The target is 4-carboxymuconolactone decarboxylase from Pseudomonadota.

Target sequence: MASNKPANYDTGKAMRAKVLGADYVAKAVSNPDDFAAPLQDIVTAHAWGTVWPREGLEPKIRSIATVSMLIALNRPNELKLHMRGAINNGVTPNELRELIIHASVYCGFPAAMDSMRHAKALLEELEAEK

Starting nanobody, numbered sequentially rather than by an antibody scheme: DVQLVESGGGLVQPGGSLRLSCAASGDTSSIFVTGWYRQAPGKQRELVATIFKDGKTYYADSVKGRFTISRDNAKNTVYLQMNSLRPEDTAVYYCNAGARYSGDTVEEYWGQGTLVTVSS

Predicted structure:
């Protein structure tokens, strides 16, 4: 039976869990949101199931690009999520710091300072989870 | 194209164990992720466990510590070892594979499913 979900949806769920982590996926499953569901389905199938699995750019580099764009666009909720994803994909704390320093030149110091605060908070969370 | 065949389902008592197998054939070198999903009657299909080509794995919170996913590349087979089974694990278990072809086209493939019933 064909699914009512968009193409590559379940592959997208798997990719999303790999990049963003099990805790994020568990939270989303336990708190379903019918209002947002159509958009979330499109995001899961397309971003995670169709774009992220492409070979032409390594996942670590995709994460660096994603974090950079989110700093520039001032999307802090997605920024926090994707900084965690970047760590999961092999970005080191030092590389994350250097990424934000680099972003200050192109995105402005207020955006970079805000991003540094989020990165510091994330790294403290990850240390506590050890 | 990729074909997936599940096996190993059955009836088991609570606390018991089962091992599911997902044998892949066809363009198996194109597979970059294989996973187990389950669907109980009247519920949405949920992701249970996945294993990526690089060996990274994911487990749903509801099965973490009880289920283990593994892969035998020589046999093109992915396994799900299910221990400490509970009645809420009762579902049809499906194997799913994501394959990536030249031109970065992604396709999904599903098996037919194998029923797992956990009941006294």
């Amino acid at each position: 039976m064909a699914s009512n979900k968009p193409a590559n949806y379940d592959t997208g769920k798997a990719m999303r869990a790999k990049v963003l982590g099990a805790d994020y996926v568990a939270k989303a499953v336990s708190n379903p949101d019918d209002f947002a569901a159509p958009l979330q389905d499109i995001v899961t199938a397309h971003a995670w199931g169709t774009v992220w699995p492409r070979e032409g750019l390594e996942p670590k580099i995709r994460s660096i690009a994603t974090v950079s764009m989110l700093i520039a666009l001032n999307r802090p909720n997605e920024l926090k999520l994707h900084m965690r994803g970047a760590i999961n994909n092999g970005v080191t704390p030092n590389e994350l710091r250097e990424l934000i320093i680099h972003a200050s030149v192109y995105c402005g110091f207020p955006a970079a300072m805000d991003s540094m605060r989020h990165a510091k908070a994330l790294l403290e969370e990850l240390e506590a989870e050890k | 194209d990729v074909q997936l065949v599940e096996s190993g389902g059955g009836l088991v008592q609570p606390g018991g164990s089962l091992r599911l197998s997902c044998a892949a054939s066809g363009d198996t070198s194109s597979i970059f992720v294989t996973g187990w999903y389950r669907q109980a009657p009247g519920k949405q299909r949920e992701l249970v466990a996945t294993i990526f080509k690089d060996g990274k794995t994911y487990y749903a919170d509801s099965v973490k510590g009880r289920f283990t996913i593994s892969r035998d590349n020589a046999k093109n087979t992915v396994y799900l070892q299910m221990n400490s089974l509970r009645p809420e694990d009762t579902a049809v278990y499906y194997c799913n594979a994501g394959a990536r072809y030249s031109g970065d086209t992604v396709e999904e493939y599903w098996g037919q499913g194998t029923l797992v019933t956990v009941s006294s």

All structures and outcomes described here are computed predictions, and none has been measured.

## Candidate 1: E107K

E107K is predicted to leave binding about the same, so the starting design remains the running best. This CDR3 position only grazes target N8 as either glutamate or lysine, which may explain why it tolerates a charge reversal.

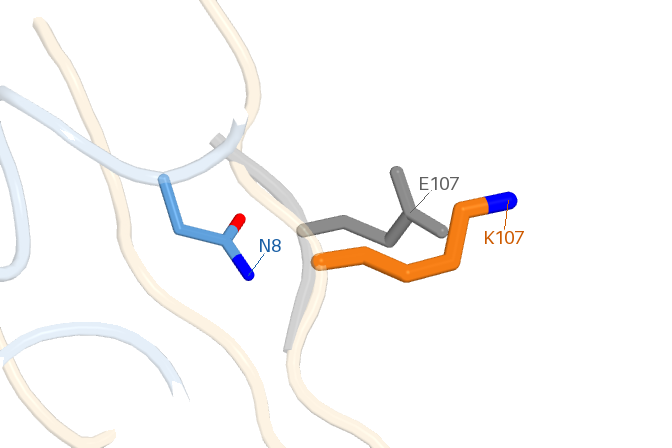
E107K beside target N8, with the old side chain in gray, the new one in orange and target residues in blue. These views use one predicted model apiece and draw its polar contacts as dashes; the discussion ignores those that don't recur across predictions.

## Candidate 2: D54Y

D54Y is predicted to impair binding severely. In CDR2, D54 forms a salt bridge with target K18, which a bulky, neutral tyrosine cannot reproduce. That loss is a plausible cause, although the candidate has no reliable binding pose to inspect.

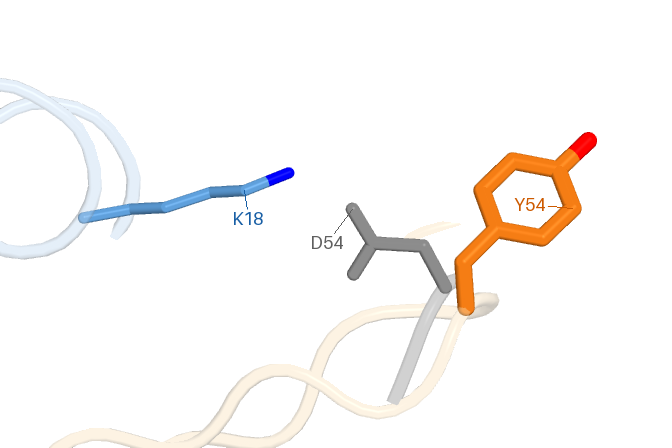
D54Y near target K18, with the variant overlaid on the earlier design's pose.

## Candidate 3: Y58A and E108D

Together, Y58A and E108D are predicted to impair binding greatly, leaving no dependable pose. Y58 in CDR2 lies against target A17 and A22, while E108 in CDR3 hydrogen-bonds to the backbone of target N8, D10 and T11. Alanine removes the ring and aspartate has a shorter reach, so either could be responsible.

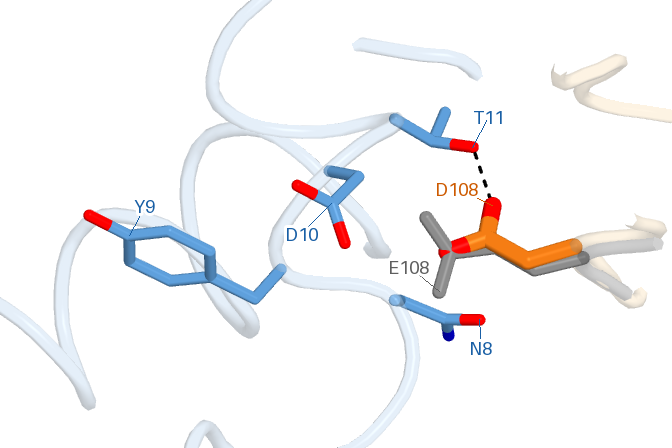
E108D with target N8, Y9, D10 and T11.

## Candidate 4: F52R and K56L

The CDR2 pair F52R and K56L is predicted to impair binding sharply. F52 covers target A14, M15 and K18, and binder K56 also rests against K18. Arginine would bring positive charge to a largely nonpolar patch beside a lysine, but the pose is uncertain and the mutations cannot be separated.

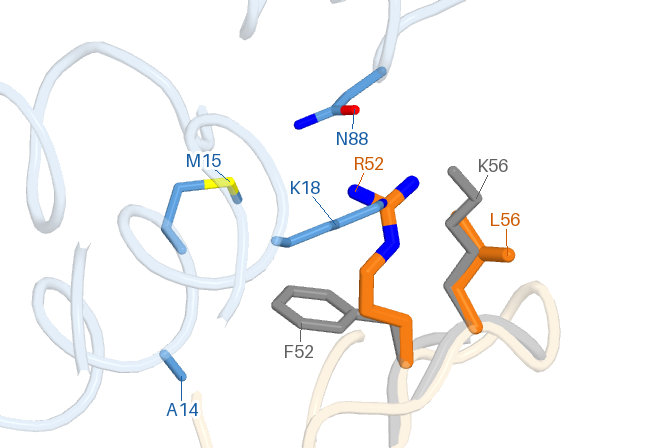
F52R and K56L overlaid on the earlier design's pose, near target A14, M15, K18 and N88.

## Candidate 5: F52Y and Y58D

Combining F52Y with Y58D is predicted to impair binding heavily, and no credible pose emerges. The first adds a hydroxyl to the ring over target A14 and M15; the second replaces the ring against target A17 and A22 with a charge. Both add polarity at nonpolar contacts, which may be costly.

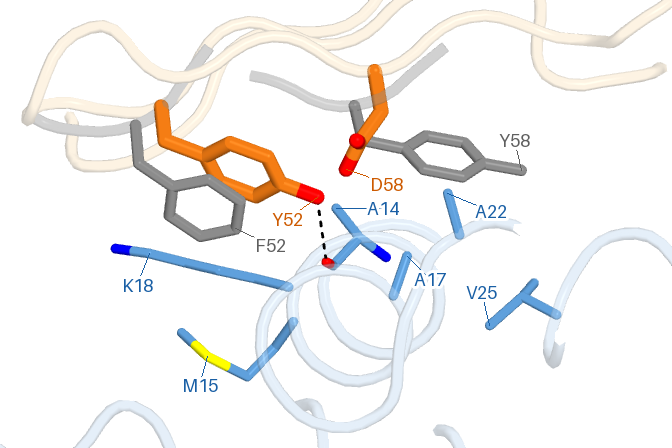
F52Y and Y58D with target A14, M15, A17, K18 and A22.

## Candidate 6: D104N

D104N is predicted to improve binding and becomes the running best. In CDR3, D104 forms a salt bridge with target R54 but also sits near the negative charge of target E55. Asparagine keeps the contact with R54 and the hydrogen bond to the E55 backbone. Relief from repulsion apparently outweighs the lost salt bridge.

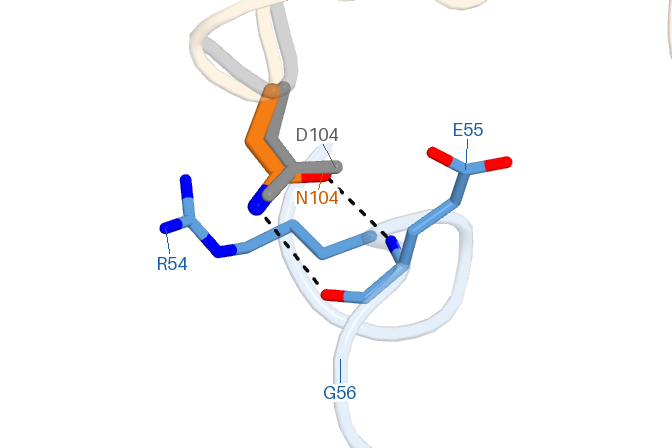
D104N beside target R54 and E55.

## Candidate 7: V33G

V33G, added to the D104N design, is predicted to impair binding. The CDR1 valine brushes target T11 and A14, whereas glycine makes no lasting contact. Binder L47 now meets A14, but this seems not to compensate, perhaps because glycine also loosens the loop.

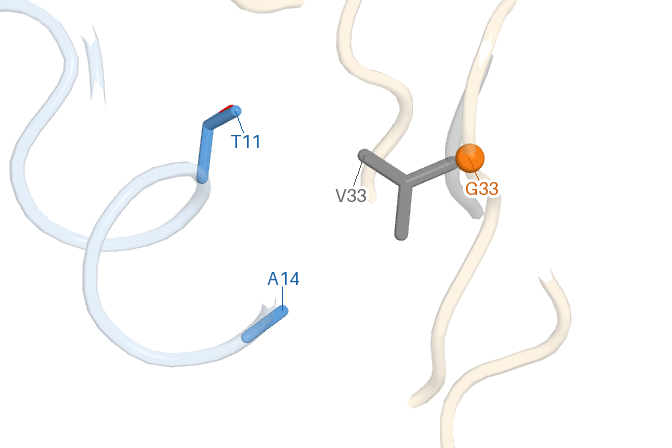
V33G near target T11 and A14.

## Candidate 8: F52W and E108Y

F52W with E108Y is predicted to impair binding severely, and the pose becomes unreliable. Tryptophan enlarges the ring facing target A14, M15 and K18. Tyrosine replaces the glutamate that bonds to the backbone of target D10 and T11, and may fit that polar site poorly. This candidate alone cannot apportion the loss.

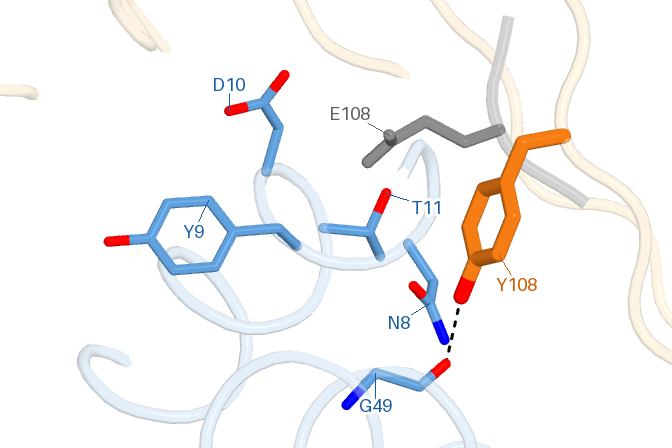
E108Y with target N8, Y9, D10 and T11.

## Candidate 9: G98R and R100T

The CDR3 mutations G98R and R100T are predicted to impair binding greatly, with no trustworthy pose. G98 lies at the edge of contact with target T11, where arginine may not fit. R100 hydrogen-bonds to the backbone of target P53 and forms a salt bridge with target E55, and threonine lacks both its length and its charge.

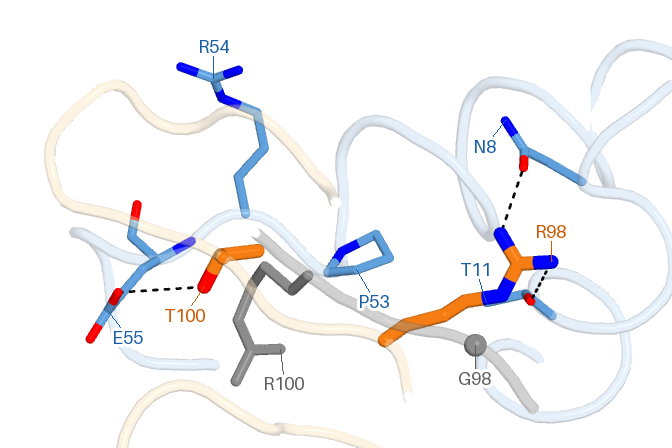
G98R and R100T with target T11, P53, R54 and E55.

## Candidate 10: V106T

V106T is predicted to impair binding. This CDR3 position keeps its backbone hydrogen bond to target N8, and threonine also rests against that residue, so the contacts do not explain the decline. The site may prefer a nonpolar side chain.

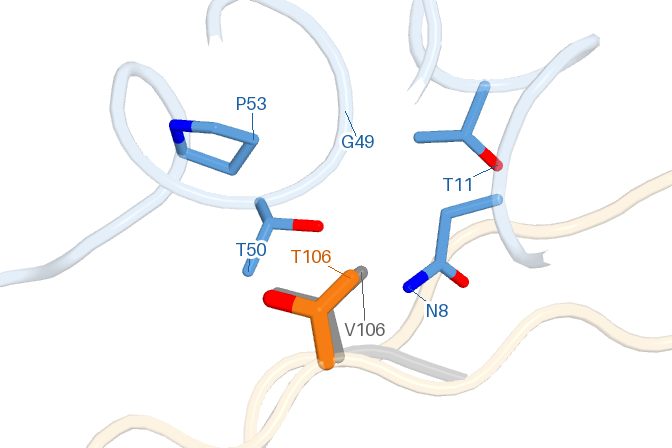
V106T with target N8, T50 and P53.

## Candidate 11: F32Y and V106I

F32Y and V106I together are predicted to improve binding, and both join D104N in the running best. Isoleucine retains the backbone bond to target N8 and reaches target T50 and P53. In CDR1, Y32 keeps the old ring's contacts with target M15 and P53 but leaves target T11, which binder V33 now contacts. Binder K56 gains a hydrogen bond to the backbone of target N88. Added nonpolar contact at 106 is a plausible contributor, though neither mutation is tested alone.

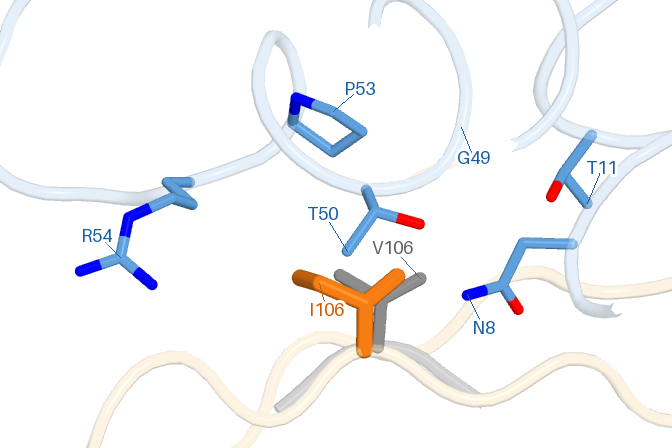
V106I with target N8, T50 and P53.

## Candidate 12: N104S

N104S is predicted to impair binding sharply. Serine forms new hydrogen bonds with target R54 but loses asparagine's bond to the backbone of target E55. The result suggests that this particular bond matters more than those gained.

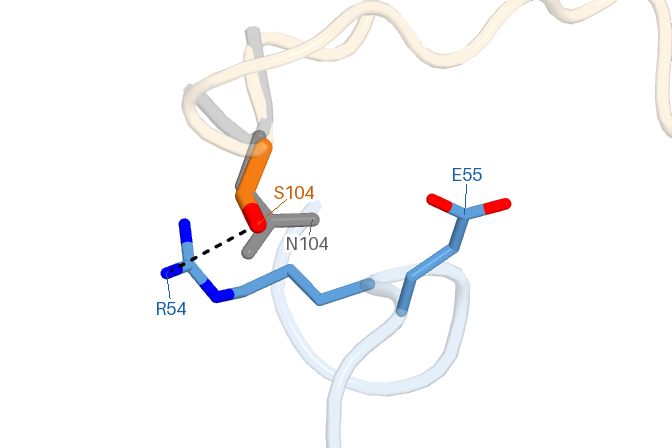
N104S beside target R54 and E55.

## Candidate 13: N104W

N104W is predicted to impair binding by a wide margin. Tryptophan lies against target R54 and bonds to it through the backbone, but the link to the target E55 backbone again disappears. Extra bulk appears to be no substitute for a well-placed polar group.

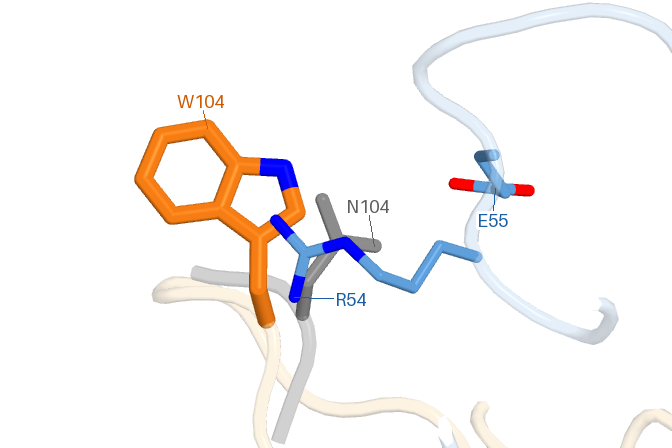
N104W beside target R54 and E55.

## Candidate 14: Y58D and N104L

Y58D combined with N104L is predicted to impair binding heavily. Aspartate only skims target A17 and K18, giving up tyrosine's close contact with A17 and A22. Leucine makes little contact with target R54 and cannot hydrogen-bond to E55 through its side chain. Binder K56 also loses its bond to target N88. Either mutation could drive the decline.

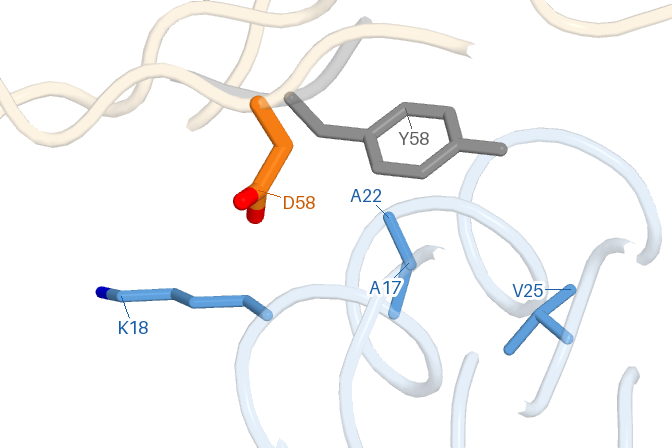
Y58D with target A17, K18 and A22.

## Candidate 15: F52W and Y58V

F52W paired with Y58V is predicted to improve binding, and both enter the running best. W52 covers target A14, M15 and K18 as phenylalanine did, while V58 contacts K18 instead of A17 and A22. Some contacts lapse, including binder Y32 with target M15 and binder T50 with target A14, so the gain is not obvious from contacts alone. The smaller valine may make room for the larger ring. Since W52 is tolerated here, E108Y becomes the likelier cause of the loss in candidate 8.

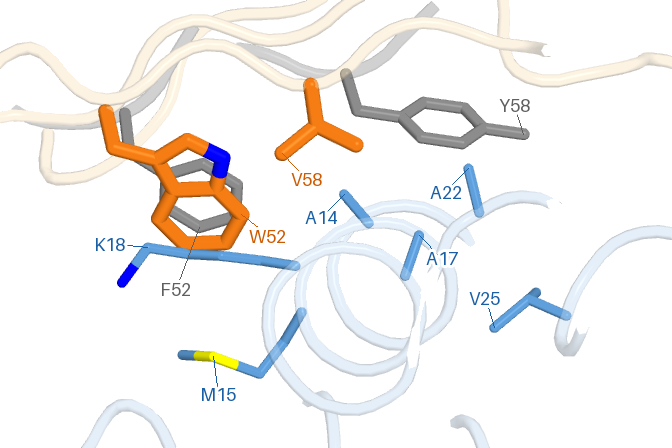
F52W and Y58V with target A14, M15, A17, K18 and A22.

## Candidate 16: E108Q

E108Q is predicted to leave binding essentially unchanged and is not kept. Glutamine preserves hydrogen bonds to the backbone of target D10 and T11, and replaces the repulsion from D10 with a hydrogen bond. However, binder R45 loses its salt bridge with D10, and the effects may cancel.

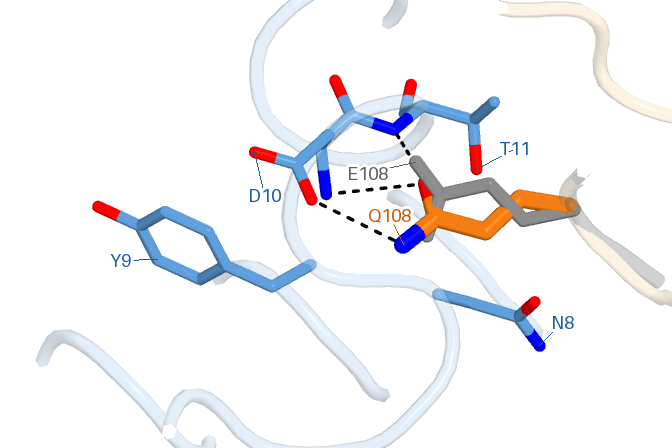
E108Q with target N8, Y9, D10 and T11.

## What the predictions favor

The best design is candidate 15, carrying F32Y, F52W, Y58V, D104N and V106I. Its modelled interface is confident, and it is predicted to bind far better than the starting design.

Final sequence: DVQLVESGGGLVQPGGSLRLSCAASGDTSSIYVTGWYRQAPGKQRELVATIWKDGKTVYADSVKGRFTISRDNAKNTVYLQMNSLRPEDTAVYYCNAGARYSGNTIEEYWGQGTLVTVSS

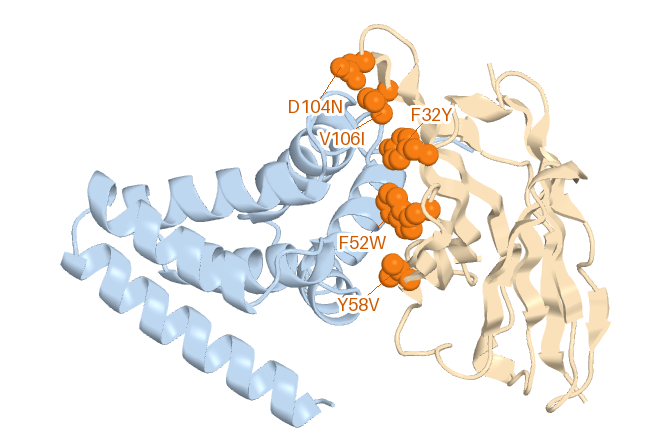
The final complex, with the target in pale blue, the binder in pale orange and side chains that differ from the start as orange spheres.

Along the target helix bearing A14, M15 and K18, the predictions favor an aromatic residue at binder 52, best as tryptophan paired with valine at 58, and an aspartate at 54 to meet K18. Around target N8 to T11, they favor glutamate or glutamine at 108, apparently for its reach and hydrogen bonding rather than its charge. Framework residues Y37, R45 and W110 surround target D10.

At the target loop from P53 to E55, the favored binder has arginine at 100 and asparagine at 104, both bonding to the target backbone, with an aromatic residue at 32 and a nonpolar one at 106 against P53.

The predictions argue against tyrosine at 54, glycine at 33, threonine at 106, and replacements at 104 that give up the bond to target E55. On weaker evidence from paired mutations, they also disfavor arginine at 52 or 98, aspartate at 58, threonine at 100, and aspartate or tyrosine at 108.